The binder covered a surface of a STAS domain-containing protein from Tumebacillus where a helix lies beside a strand, exposing methionine, leucine and aromatic side chains among several arginines and lysines.

Target sequence: MLQYRLDVDTNRIYGERAEEILSSQHTHSLERLLPLTKPGFTVLIDLSKLNPEHLTLLTDNHPILLDYGVKRCAYLSSDYGTLGVLMKELRKRVAPPVERGYFTRRHDALRFLIEEKVEYAQ

Starting minibinder, 91 residues: MEKKFVTKEELLKILKLINSETGKEFEKRVEKTGLKGKQIPQSNPRDAAGFVLFEIAEKDPDITDEEIDKFMEFIEKNAEEMEKILEEIRQ

In silico complex, binder last:
């Protein structure tokens, strides 16, 4: 199960595998956090602790991100095969207006989410 | 030490220098991409090649899962050589 948190200063939602028995922690559903975002929010989902077989279940949440105006999504896993499975599922289900990236390194994922479109020639 | 992002030009040079049949096929697809910027948001060449492949796959409805897997296998097989070539390019 993914646990979500919102960093309001960066307008970014983080998702990662929740420990199943941390009753003292307040887990937040994506549906509870999304109304607290501003349009143009970014998302980083860490898949490193998920089984690849659960990735299709994760794609069900992607449409709700679009409804709230997500700008960029970064998916992080140390296993490149896992990233490939997710990409194949998402390309079947998601319209192209969301910029997505798939990363094995957290630093590159964060730089991708922060970068403006300065890569275009001006 | 922060490594620079790999550029599209650097990736194309890497693929050309590997000089394999699969690499030439991938190079043609990379050239055809409408990449929005010249930098690929990945600091090593294996990940940069994967990023571009995934962008190609997300934008081309005709690429098959089998073709995607072929290029992923090529990238994994050649990851070490791509790193060496990138070092030579950046001297």
């Amino acid at each position: 199960m993914l646990q979500y948190r919102l960093d309001v200063d960066t307008n970014r939602i983080y998702g990662e595998r929740a420990e199943e028995i941390l009753s003292s922690q307040h887990t937040h559903s994506l549906e509870r956090l999304l109304p607290l975002t501003k349009p143009g929010f970014t998302v980083l989902i860490d898949l490193s602790k998920l089984n690849p077989e659960h990735l299709t279940l994760l794609t069900d949440n992607h449409p709700i991100l679009l409804d709230y105006g997500v700008k960029r999504c970064a998916y992080l896993s140390s296993d490149y095969g896992t990233l490939g499975v997710l990409m194949k599922e998402l390309r079947k289900r998601v319209a192209p207006p969301v910029e997505r990236g798939y990363f094995t390194r957290r630093h590159d994922a964060l730089r991708f989410l922060i970068e403006e479109k300065v890569e275009y020639a001006q | 030490m922060e490594k620079k992002f790999v550029t599209k030009e650097e990736l194309l040079k890497i693929l050309k220098l590997i000089n394999s049949e699969t690499g030439k096929e991938f190079e043609k697809r990379v050239e055809k991409t409408g990449l929005k910027g010249k930098q690929i948001p990945q600091s090593n060449p294996r990940d940069a090649a994967g990023f571009v492949l995934f962008e190609i796959a997300e934008k081309d409805p005709d690429i098959t899962d089998e073709e995607i897997d072929k290029f992923m296998e090529f990238i994994e097989k050649n990851a070490e050589e791509m790193e060496k070539i990138l070092e030579e390019i950046r001297q």

At the outset, the binder's third and fourth helices lay against the target helix bearing Y80, G84, M87 and R91, while its loops reached toward target D108 and R111. All structures and effects on binding described here were computed, not measured.

## Candidate 1: position 47

Changing D to M at position 47, in the binder's third helix, made the modelled interaction much weaker. The aspartate had hydrogen-bonded to target T104, despite lying near the like-charged D108. Methionine cannot replace that bond well, which may be why no reliable binding arrangement emerged.

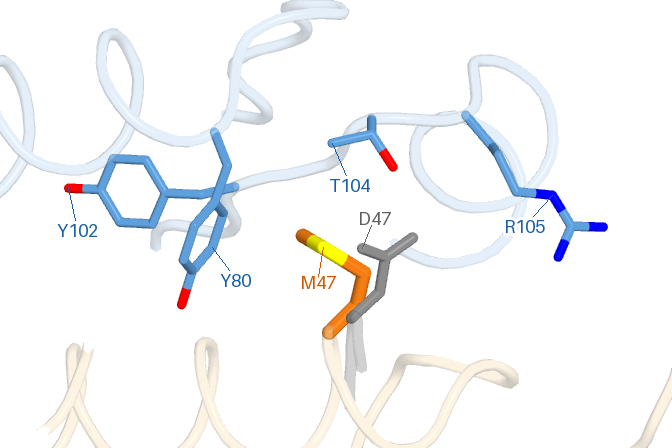
D (gray) to M (orange) at position 47, with target Y80, Y102, T104 and R105 in blue. In every panel, a dashed line is a polar contact in that particular model; a bond that most other predictions lack is treated as absent in the text.

## Candidate 2: positions 42 and 73

With Q to L at position 42 and E to K at position 73, the modelled interaction got stronger. The loop glutamine had touched target F103 and hydrogen-bonded to the Y102 backbone; leucine rested against target D108 instead. Position 73, in the fourth helix, made no lasting contact either way. Binder P41 gained a backbone hydrogen bond to target R111, and binder D47 a salt bridge to R105, while binder E2 let go of R111. Neither mutation could be credited alone, and both entered the parent sequence, the base for further mutations.

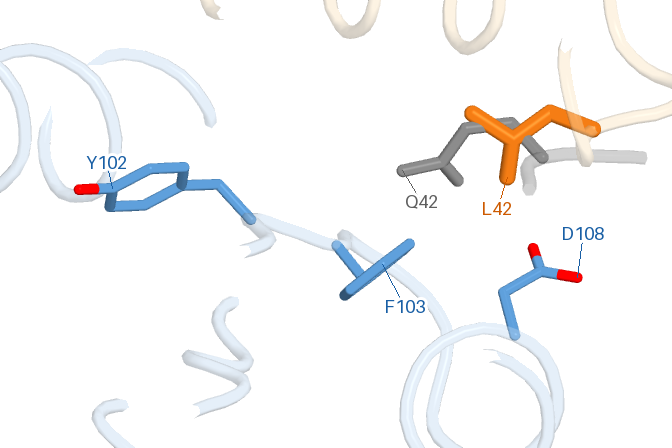
Q to L at position 42, with target Y102, F103 and D108.

## Candidate 3: position 57

A to D at position 57 greatly weakened the modelled interaction. This third-helix alanine had nestled against target M87, its backbone bonding to R91. The variant could not be placed confidently, perhaps because a carboxylate suits that nonpolar spot poorly.

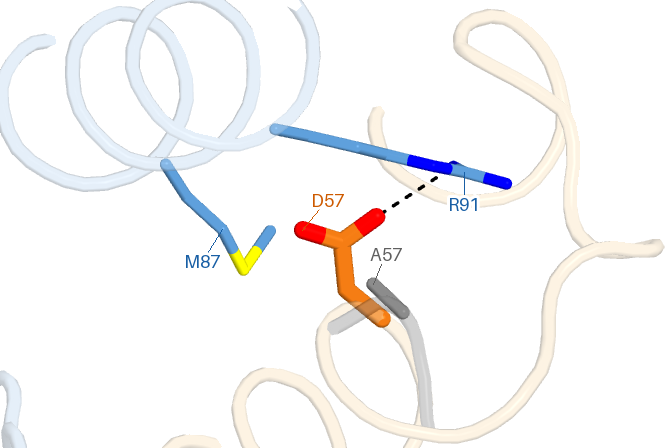
A to D at position 57, with target M87 and R91.

## Candidate 4: position 43

The modelled interaction was about the same after S to V at position 43. The loop serine had only grazed target R105, and valine found no steady partner. The parent sequence kept serine.

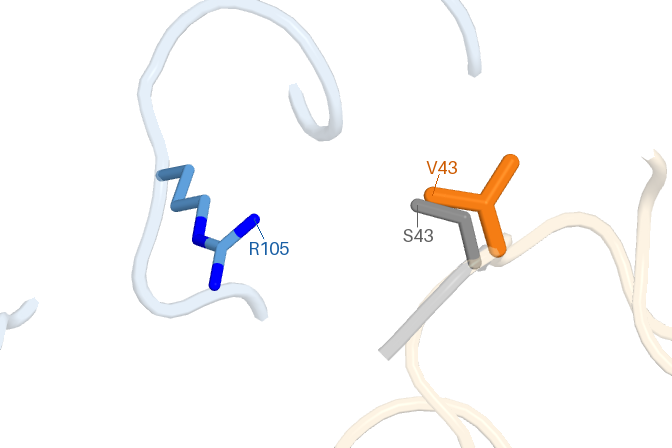
S to V at position 43, with target R105.

## Candidate 5: position 58

E to L at position 58 left the modelled interaction far weaker. From the third helix, glutamate had formed a salt bridge with target R100 and a hydrogen bond with Y102. Leucine, capable of neither, lay against target L90 and R91, and the binder shifted.

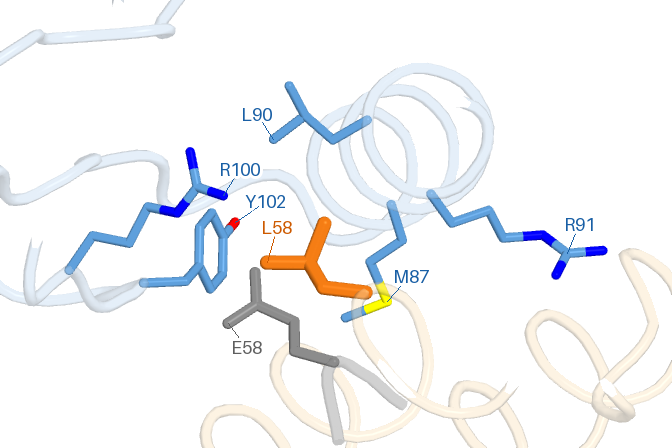
E to L at position 58, with target M87, L90, R91, R100 and Y102.

## Candidate 6: positions 3 and 5

Together, K to I at position 3 and F to W at position 5 weakened the modelled interaction. In this loop, isoleucine only brushed target R111, while tryptophan kept phenylalanine's contact with R111 and added target E115. Binder P41 lost its hydrogen bond to R111, possibly outweighing the extra packing.

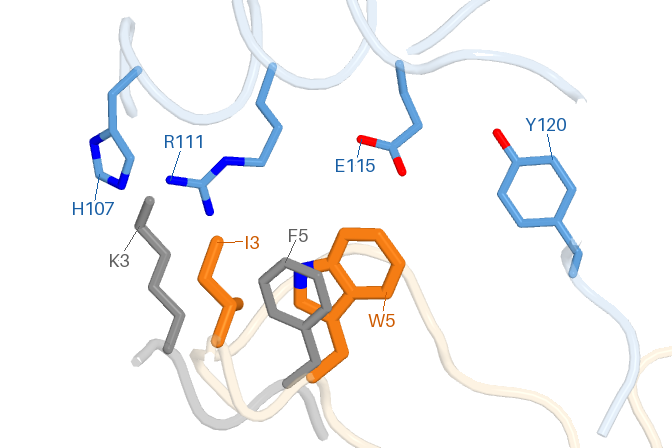
K to I at position 3 and F to W at position 5, with target R111 and E115.

## Candidate 7: position 47

The modelled interaction got much weaker with D to Q at position 47, and no dependable complex was predicted. Aspartate had bonded to target T104 and R105. Since polar glutamine fared like methionine, shortness or negative charge probably mattered here.

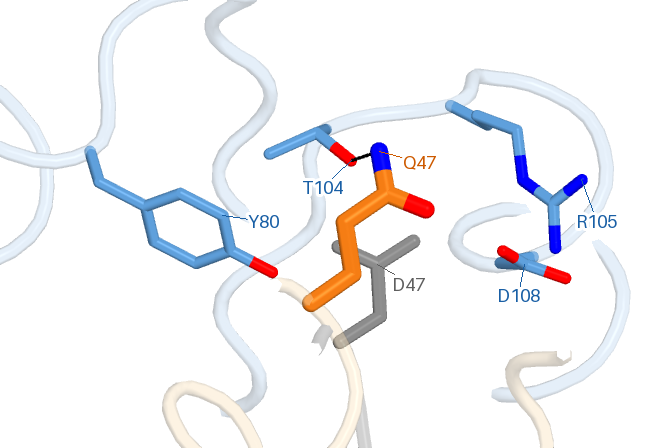
D to Q at position 47, with target Y80, T104, R105 and D108.

## Candidate 8: positions 54 and 76

Pairing F to Y at position 54 with E to D at position 76 sharply weakened the modelled interaction. The third-helix phenylalanine had sat among target Y80, L83, G84, M87 and Y102, whereas the glutamate merely skimmed Y80. The variant's placement was too uncertain to show which mutation was responsible.

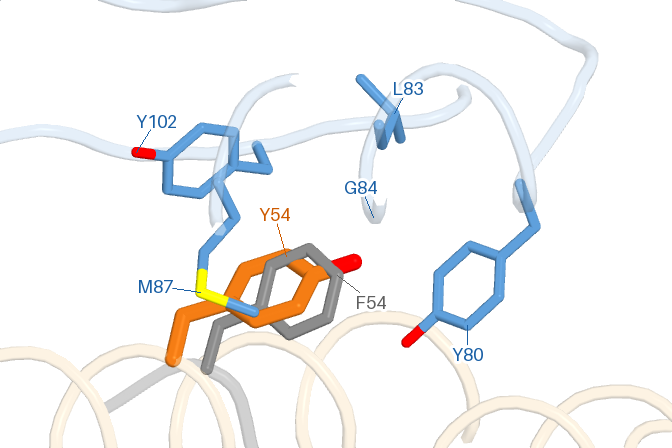
F to Y at position 54, with target Y80, L83, G84, M87 and Y102.

## Candidate 9: position 58

E to Y at position 58 gave a far weaker modelled interaction. Tyrosine kept the hydrogen bond to target Y102 and touched L90, R91 and R100, but could not form the salt bridge. Taken with leucine, this suggested that the charge opposite R100 was important.

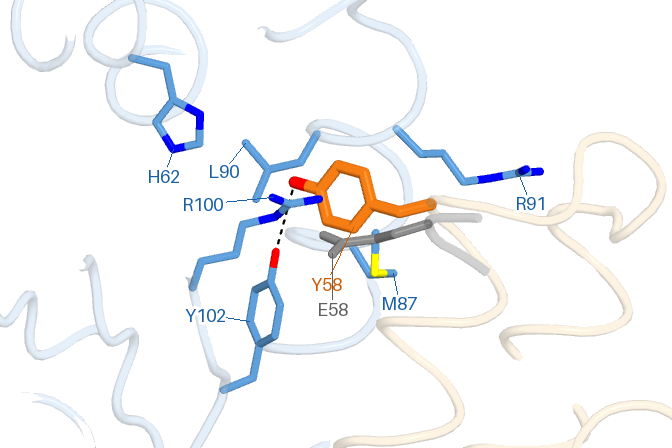
E to Y at position 58, with target L90, R91, R100 and Y102.

## Candidate 10: position 63

I to M at position 63 strengthened the modelled interaction and joined the parent sequence. Both loop residues bonded to target R91 through their backbone, so side-chain contacts did not explain the gain. Binder D60 added a backbone hydrogen bond to R91, hinting that the loop had settled differently, while binder D47 lost its salt bridge to R105.

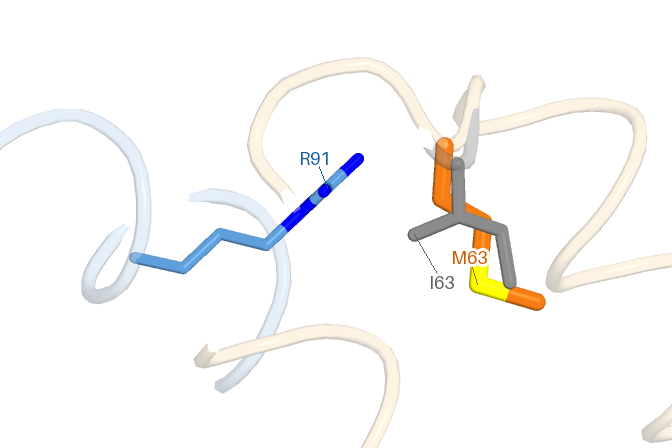
I to M at position 63, with target R91.

## Candidate 11: position 50

After G to Y at position 50, the modelled interaction grew stronger. Glycine had scarcely reached target Y80; tyrosine packed against it, while binder M72 lost touch with it. The new ring probably covered Y80 better, and replacing glycine may have steadied the third helix. The mutation was carried forward.

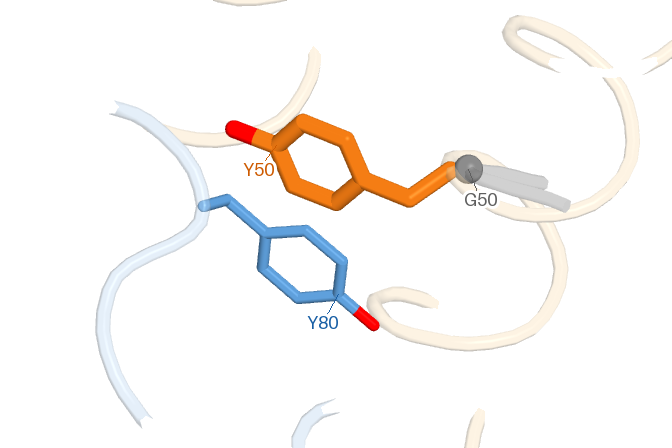
G to Y at position 50, with target Y80.

## Candidate 12: position 68

A weaker modelled interaction followed I to Q at position 68. The fourth-helix isoleucine had leaned on target M87 and K88. Glutamine added hydrogen bonds to target R91 and the G84 backbone, but binder A57 and E58 lost theirs to R91 and Y102, respectively. A polar group here apparently disturbed its neighbours.

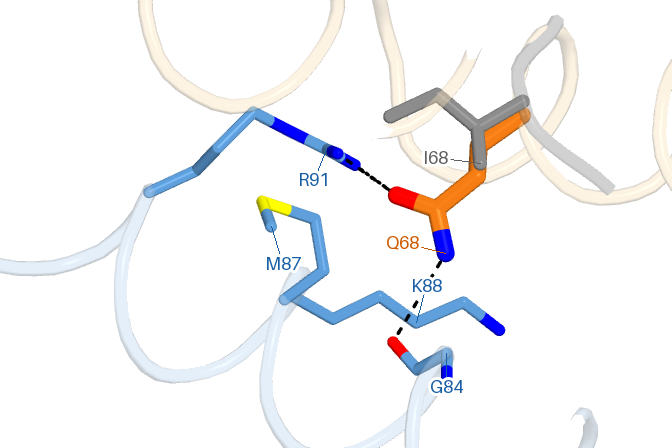
I to Q at position 68, with target G84, M87, K88 and R91.

## Candidate 13: positions 38 and 65

K to R at position 38 with D to A at position 65 left the modelled interaction essentially unchanged, and neither was kept. The loop lysine's salt bridge to target E99 disappeared, as did the fourth-helix aspartate's to R91 and K92. These pairings may have contributed little because water competes for exposed charges.

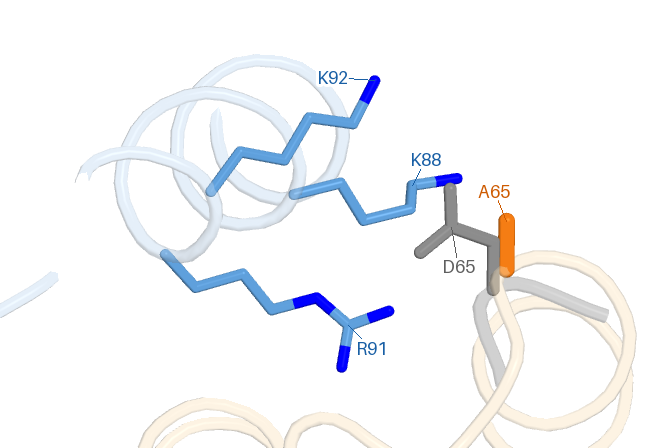
D to A at position 65, with target K88, R91 and K92.

## Candidate 14: position 64

The modelled interaction held steady with T to R at position 64. Either loop residue made only glancing contact with target R91, and threonine stayed.

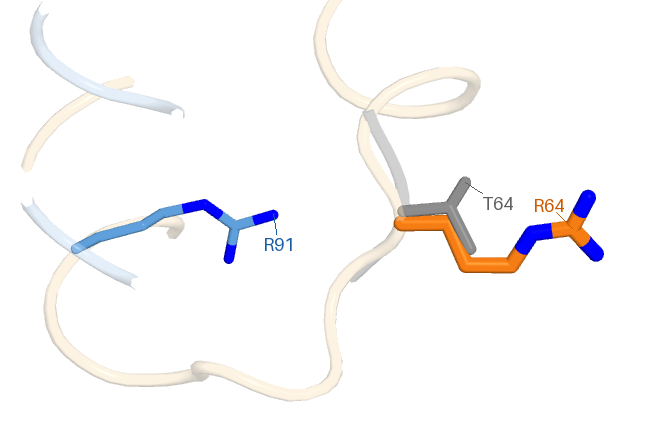
T to R at position 64, with target R91.

## Candidate 15: positions 37 and 54

Combining G to L at position 37 with F to Y at position 54 hardly altered the modelled interaction, so the parent sequence stood. Loop position 37 lost faint contacts with target E119 and Y120. Tyrosine preserved the ring's packing and hydrogen-bonded to the target backbone at Y80 and G84. It could therefore fit, and candidate 8 may have reflected its other mutation or the different surrounding sequence.

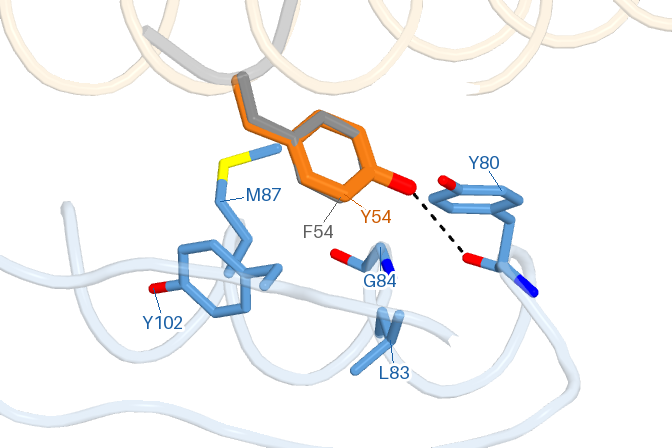
F to Y at position 54, with target Y80, L83, G84, M87 and Y102.

## Candidate 16: positions 57 and 61

A to P at position 57 plus P to M at position 61 made the modelled interaction much weaker, leaving no trustworthy arrangement. The original loop proline had no stable target contact. The new proline may have distorted the third helix beside target M87, though neither mutation was tested alone.

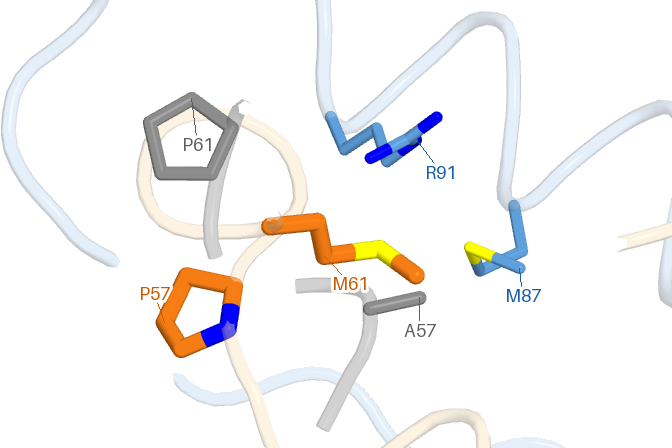
A to P at position 57 and P to M at position 61, overlaid on the parent's pose, with target M87 and R91.

## Candidate 17: position 3

K to E at position 3 made no clear difference to the modelled interaction and was not adopted. Unlike lysine, glutamate formed a salt bridge with target R111, but a pairing on this terminal loop seemed to count for little.

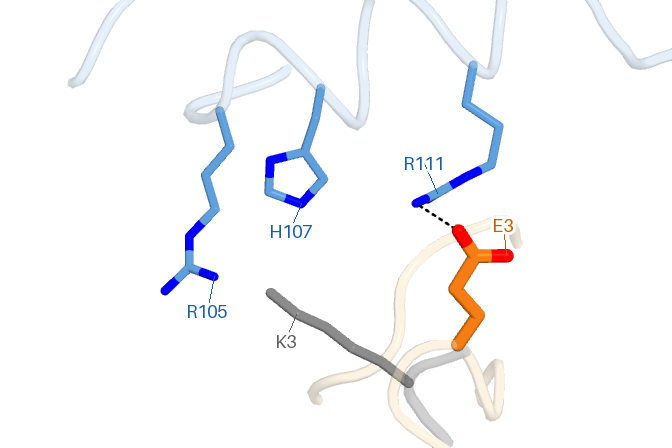
K to E at position 3, with target R105, H107 and R111.

## What the predictions favored

The best design was candidate 11, carrying L42, Y50, M63 and K73, and its modelled interaction was far stronger than the starting design's.

Final sequence: MEKKFVTKEELLKILKLINSETGKEFEKRVEKTGLKGKQIPLSNPRDAAYFVLFEIAEKDPDMTDEEIDKFMKFIEKNAEEMEKILEEIRQ

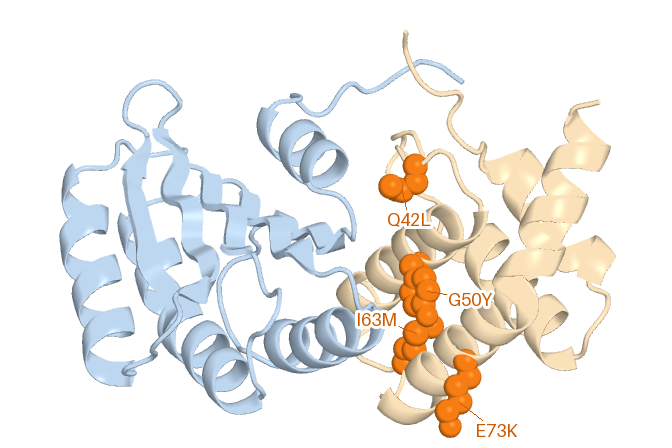
The final complex, with the target pale blue, the binder pale orange and the mutated side chains as orange spheres.

The predictions favored a largely nonpolar centre against the target helix: aromatic rings at binder position 54, between target Y80 and M87, and at 50, against Y80, with a small alanine at 57 and a hydrophobic side chain at 68 beside M87. Around it, they favored aspartate at 47, glutamate at 58 facing target R100 and Y102, and methionine at 63, in the loop whose backbone held target R91. Binder L42 and K73 were supported only as a pair.

They argued against replacing the acids at 47 and 58, putting charge or probably proline at 57, and making 68 polar. Gaining or losing salt bridges at the rim did little for predicted binding.